Interviewer: The binder, an antibody Fv, covers a surface of strands and loops on a DUF4920 domain-containing protein from Bacteroidota.

The target is: MLRNLFFLLIMASAVASCNSQPDDTTKETGQPQSFGKLITPDNAIPYAEMVAKMENAESMNVKVKGTVQAVCQAKGCWMNINDAQASNETFVQFEDYGFFMPKDISGREVILEGKVYKEETPVDQLRHFAEDEGKSKEEIEAITEPVEEMKFMATGVLLMPEKRGK

The starting binder is: VH: EVQLVESGGGLVQPGGSLRLSCAASGFNISDYLMHWVRQAPGKGLEWVAVINAYVNRAAYADSVKGRFTISADTSKNTAYLQMNSLRAEDTAVYYCARDGGPNSGALQYWGQGTLVTVSS VL: DIQMTQSPSSLSASVGDRVTITCRASQDIGDDLAWYQQKPGKAPKLLIYSASSLQSGVPSRFSGSGSGTDFTLTISSLQPEDFATYYCQQYKRNVRTFGQGTKVEIK

Designer: Every structure and outcome here is a computed prediction, with no assay behind it. Numbering runs sequentially along each chain. Binder residues are marked heavy or light, and the rest are the target's.

Interviewer: Light Y91 hydrogen-bonds to K37 through its backbone. Judge light Y91H: does binding drop?

Designer: No, predicted binding holds steady. Histidine keeps the bond, which needs no particular side chain.

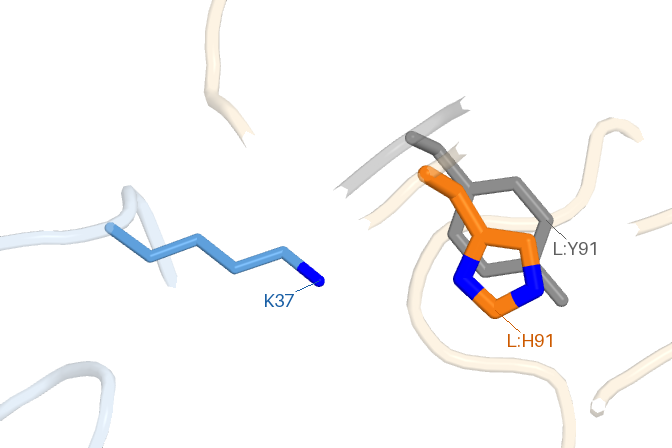
Light Y91H beside K37, with the old side chain gray, the new one orange and the target blue. Only one of the repeated predictions is pictured each time, with dashes for its possible hydrogen bonds; a bond that most other predictions lack is treated as absent in the text.

Interviewer: Heavy Y54 rests against P32, P41, L158 and M160. Would I regret ordering heavy Y54S?

Designer: Not really; modelled binding is about the same. Serine only grazes P32, so the ring's contacts seem dispensable.

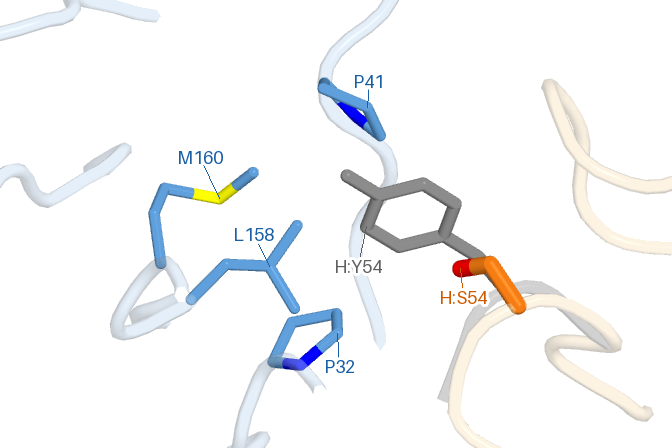
Heavy Y54S with P32, P41, L158 and M160.

Interviewer: Beside that tyrosine, heavy V55 touches P32 and S34, while light K92 forms a salt bridge with E95. Suppose we introduce heavy Y54P/V55N and light K92Y?

Designer: Binding would probably weaken sharply. No reliable pose emerges. Proline may distort the loop, but no single mutation can be blamed.

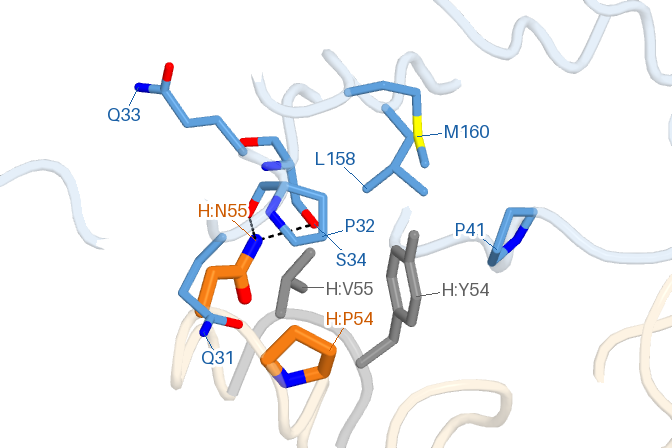
Heavy Y54P/V55N with P32, S34, L158 and their neighbors.

Interviewer: Heavy N52 touches L38 and hydrogen-bonds to the I39 backbone. Does heavy N52I improve or worsen binding?

Designer: Neither; the prediction looks neutral. Isoleucine keeps L38 but loses the bond, perhaps offset by new contacts between heavy R57 and S34.

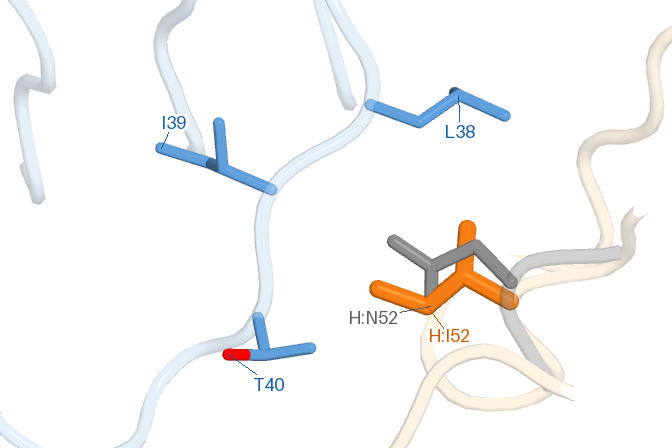
Heavy N52I with L38, I39 and T40.

Interviewer: Light N94 hydrogen-bonds to the G36 and L38 backbone and lies against K37 and L38. Is light N94Y a stronger binder?

Designer: No, it is predicted to be far weaker, and its placement is uncertain. A bulky ring probably cannot replace the small amide's fit against the backbone.

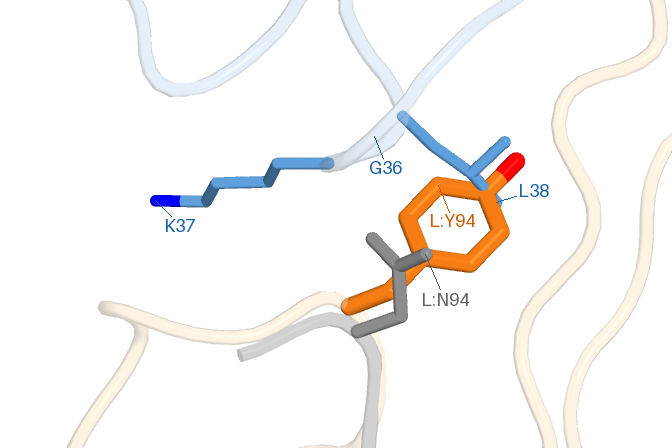
Light N94Y, overlaid on the baseline's pose, with G36, K37 and L38.

Interviewer: Heavy Y32 just brushes T40 and D42. Does binding drop with heavy Y32H?

Designer: No, predicted binding climbs, and this mutant becomes the baseline. Histidine brushes the same residues, so the contacts don't explain the gain.

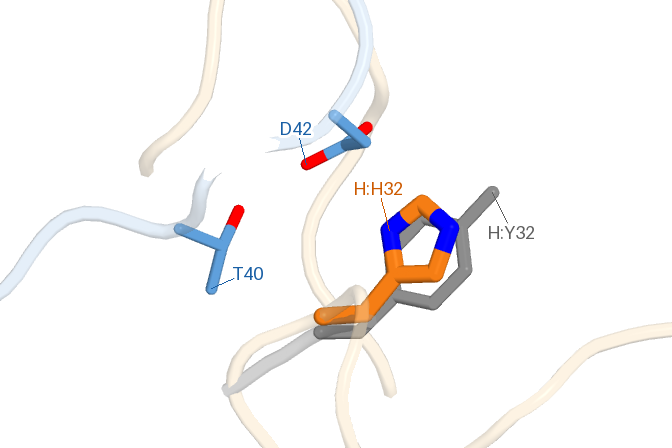
Heavy Y32H with T40 and D42.

Interviewer: Heavy D31 and light Y91 bond through their backbones to T40 and K37 respectively, and heavy G101 has no lasting contact. Would I regret heavy D31E/G101S with light Y91N?

Designer: Not really; computed binding hardly moves, so the baseline stays. Both backbone bonds persist, and the serine finds no stable partner.

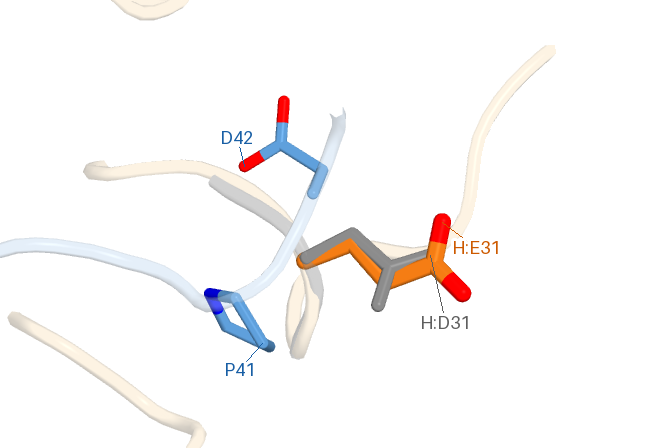
Heavy D31E with P41 and D42.

Interviewer: Heavy N52 touches L38 and bonds to I39. What would happen with heavy N52F?

Designer: Binding would likely improve greatly, making this the new baseline. Phenylalanine spans L38, T40 and L158, and heavy R57 gains a bond to the G36 backbone. The ring's broad nonpolar contact plausibly outweighs the lost hydrogen bonds to I39 and, from heavy D31, to T40.

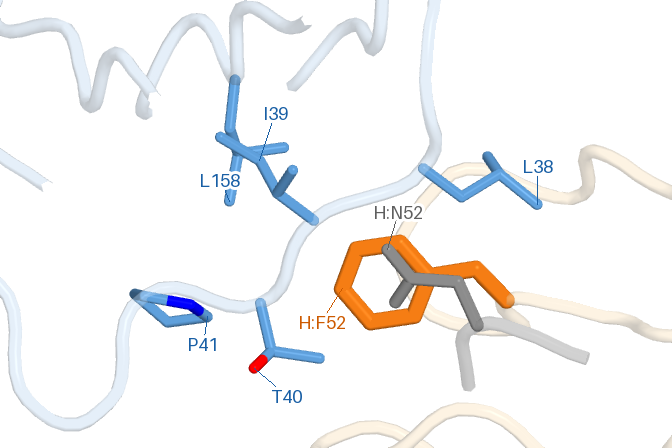
Heavy N52F with L38, I39, T40 and L158.

Interviewer: With that ring on L38, T40 and L158, does heavy F52V improve or worsen binding?

Designer: It greatly worsens predicted binding. Valine, like isoleucine, reaches only L38, which suggests that being hydrophobic is not enough without the ring's reach.

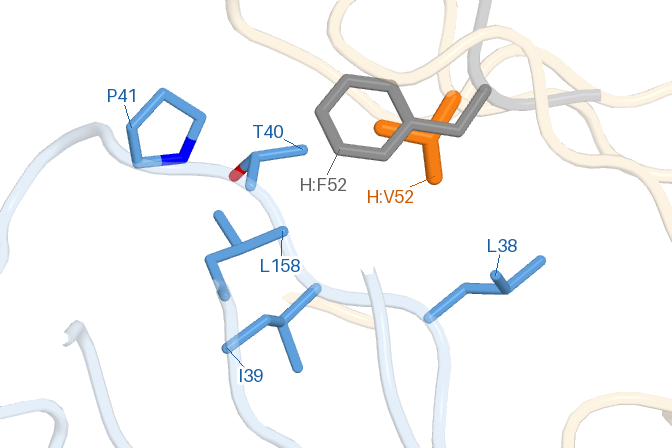
Heavy F52V with L38, I39, T40 and L158.

Interviewer: Light D32 makes a salt bridge with K37. Is light D32G stronger?

Designer: No, it is expected to bind about as well. Glycine gives up the bridge, which may be worth little when water competes for both charges.

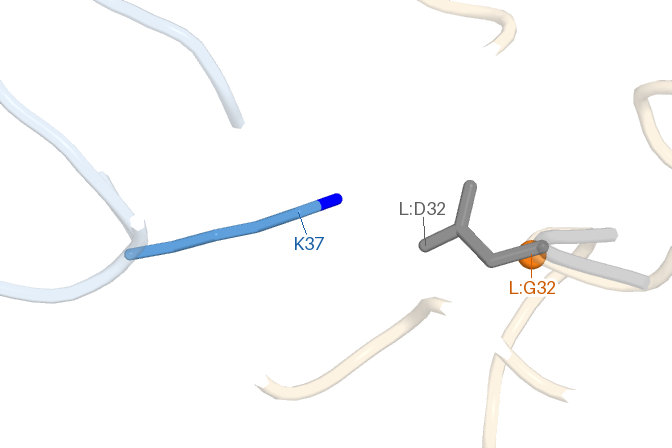
Light D32G with K37.

Interviewer: Heavy R57 hydrogen-bonds to S34 and G36 and leans on S34 and L38. Judge heavy R57Y: does binding drop?

Designer: No, it holds steady in the prediction. Tyrosine keeps only L38, though a new bond from heavy H32 to D42 may compensate.

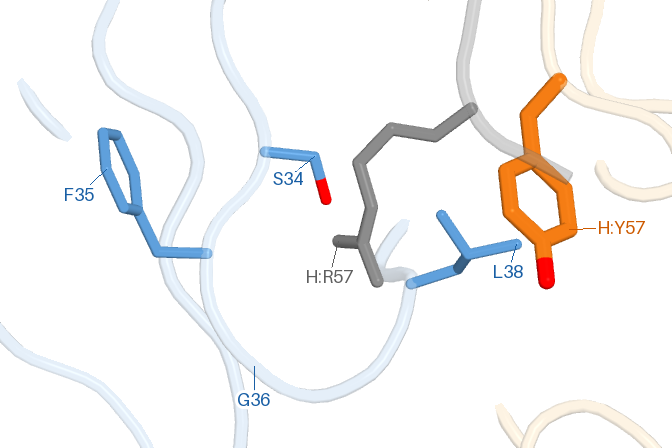
Heavy R57Y with S34, F35, G36 and L38.

Interviewer: Heavy V55 now sits against P32, Q33 and S34. Would I regret ordering heavy V55T?

Designer: Not really; predicted binding is much the same. Similarly shaped threonine keeps those contacts and bonds to S34, but heavy R57 loses bonds to S34 and G36, possibly an even trade.

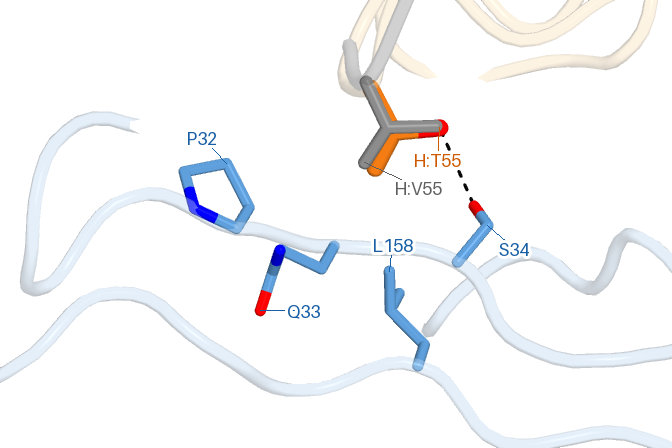
Heavy V55T with P32, Q33, S34 and L158.

Interviewer: Heavy F52 covers L38, T40 and L158, heavy V55 covers P32 through S34, and heavy P102 skims N43. Suppose we introduce heavy F52A/V55T/P102K?

Designer: Binding would probably weaken. Alanine only grazes I39, threonine keeps P32 and S34, and lysine settles against N43. Losing the ring is the likeliest cause, though this mutant doesn't isolate it.

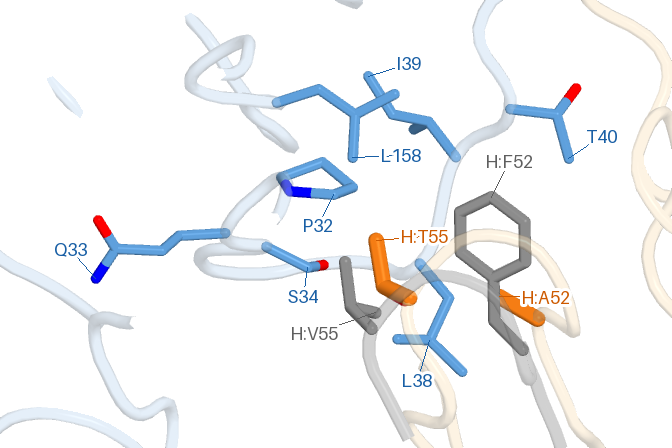
Heavy F52A/V55T with P32, S34, L38, T40 and L158.

Interviewer: Heavy S30 has no regular contact, heavy H32 skims T40, and light K92 now only brushes K37, E95 and T155. Does heavy S30N/H32K with light K92Y improve or worsen binding?

Designer: It improves predicted binding, and all three mutations enter the baseline. Heavy K32 forms a salt bridge with D42, light Y92 hydrogen-bonds to E95 and lies against E95 and T155, and heavy N30 stays unengaged. The backbone of heavy P102 also bonds to N43, while light D32 comes near the like-charged E113. The bridge and the ring could each help, but their shares are unknown.

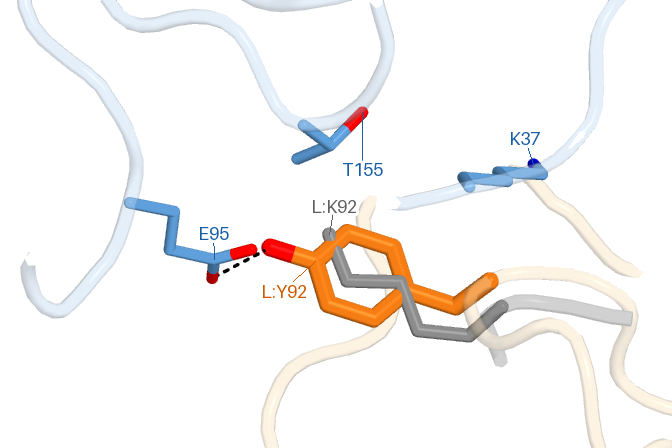
Light K92Y with K37, E95 and T155.

Interviewer: Heavy Y54 touches P32 and L158, light D31 grazes N61, and light N94 holds G36 through L38. Is heavy Y54I with light D31Q/N94V stronger?

Designer: No, it is computed to be far weaker. Isoleucine keeps P32, glutamine still grazes N61, and valine touches only L38, without the backbone bonds. Since light N94Y also fares badly and heavy Y54S is tolerated, I suspect the missing asparagine, though the mutations come together.

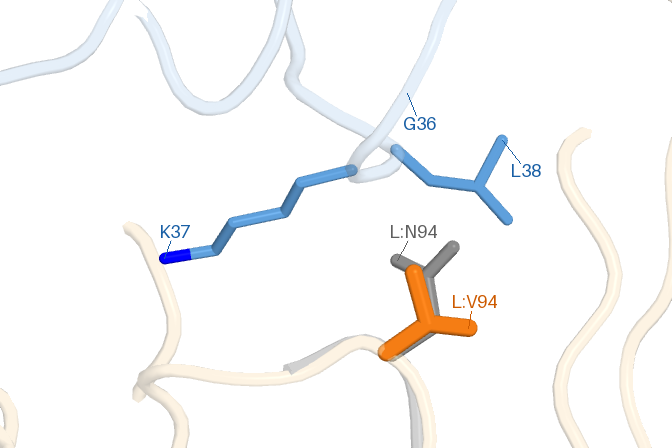
Light N94V with G36, K37 and L38.

Interviewer: Heavy L33 presses against L38. Does binding drop with heavy L33A?

Designer: Yes, predicted binding drops steeply. Alanine loses L38 and scarcely reaches T40, and heavy F52 slips off L158. The shorter side chain probably leaves a gap in the nonpolar cluster.

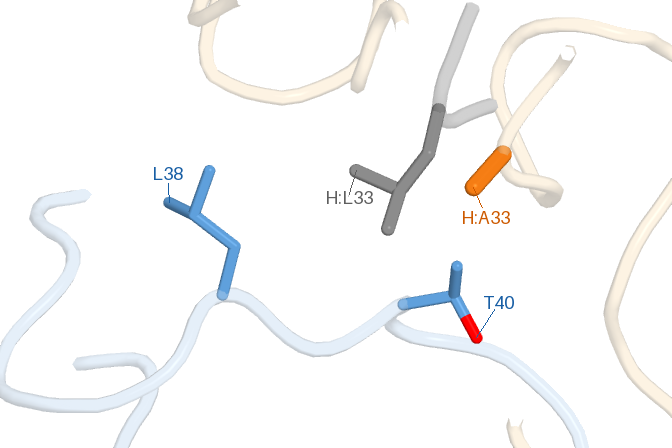
Heavy L33A with L38 and T40.

Interviewer: Which design comes out best overall?

Designer: The one carrying heavy S30N/Y32K/N52F and light K92Y. It is predicted to bind far better than the start, with a confidently modelled interface.

Its sequence is: VH: EVQLVESGGGLVQPGGSLRLSCAASGFNINDKLMHWVRQAPGKGLEWVAVIFAYVNRAAYADSVKGRFTISADTSKNTAYLQMNSLRAEDTAVYYCARDGGPNSGALQYWGQGTLVTVSS VL: DIQMTQSPSSLSASVGDRVTITCRASQDIGDDLAWYQQKPGKAPKLLIYSASSLQSGVPSRFSGSGSGTDFTLTISSLQPEDFATYYCQQYYRNVRTFGQGTKVEIK

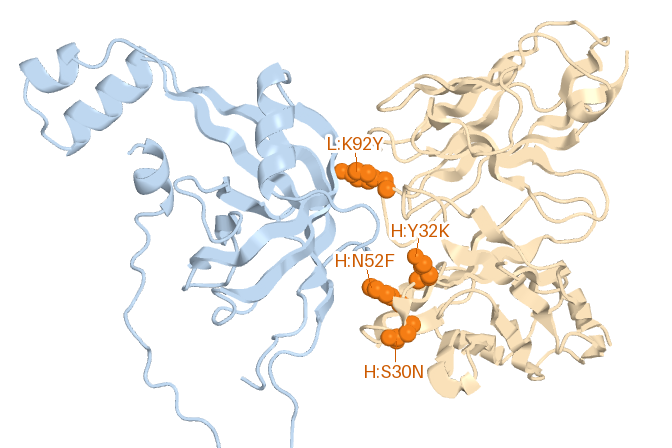
The final complex, with the target pale blue, the binder pale orange and side chains that differ from the start as orange spheres.

Interviewer: So what does this target want from a binder?

Designer: The predictions favor surrounding L38, with leucine at heavy 33, a broad aromatic ring at heavy 52, and asparagine at light 94 to hydrogen-bond to the G36 and L38 backbone. Farther out, they favor lysine at heavy 32 facing D42 and tyrosine at light 92 against E95 and T155, though the evidence for those comes from one combined mutant.

There is more freedom at light 91, which bonds through its backbone, and single substitutions at heavy 54, 55 and 57 and light 32 make little difference. The predictions argue against shrinking heavy L33 or F52, replacing light N94 with a bulky or nonpolar residue and, less certainly, putting proline at heavy 54 alongside asparagine at heavy 55.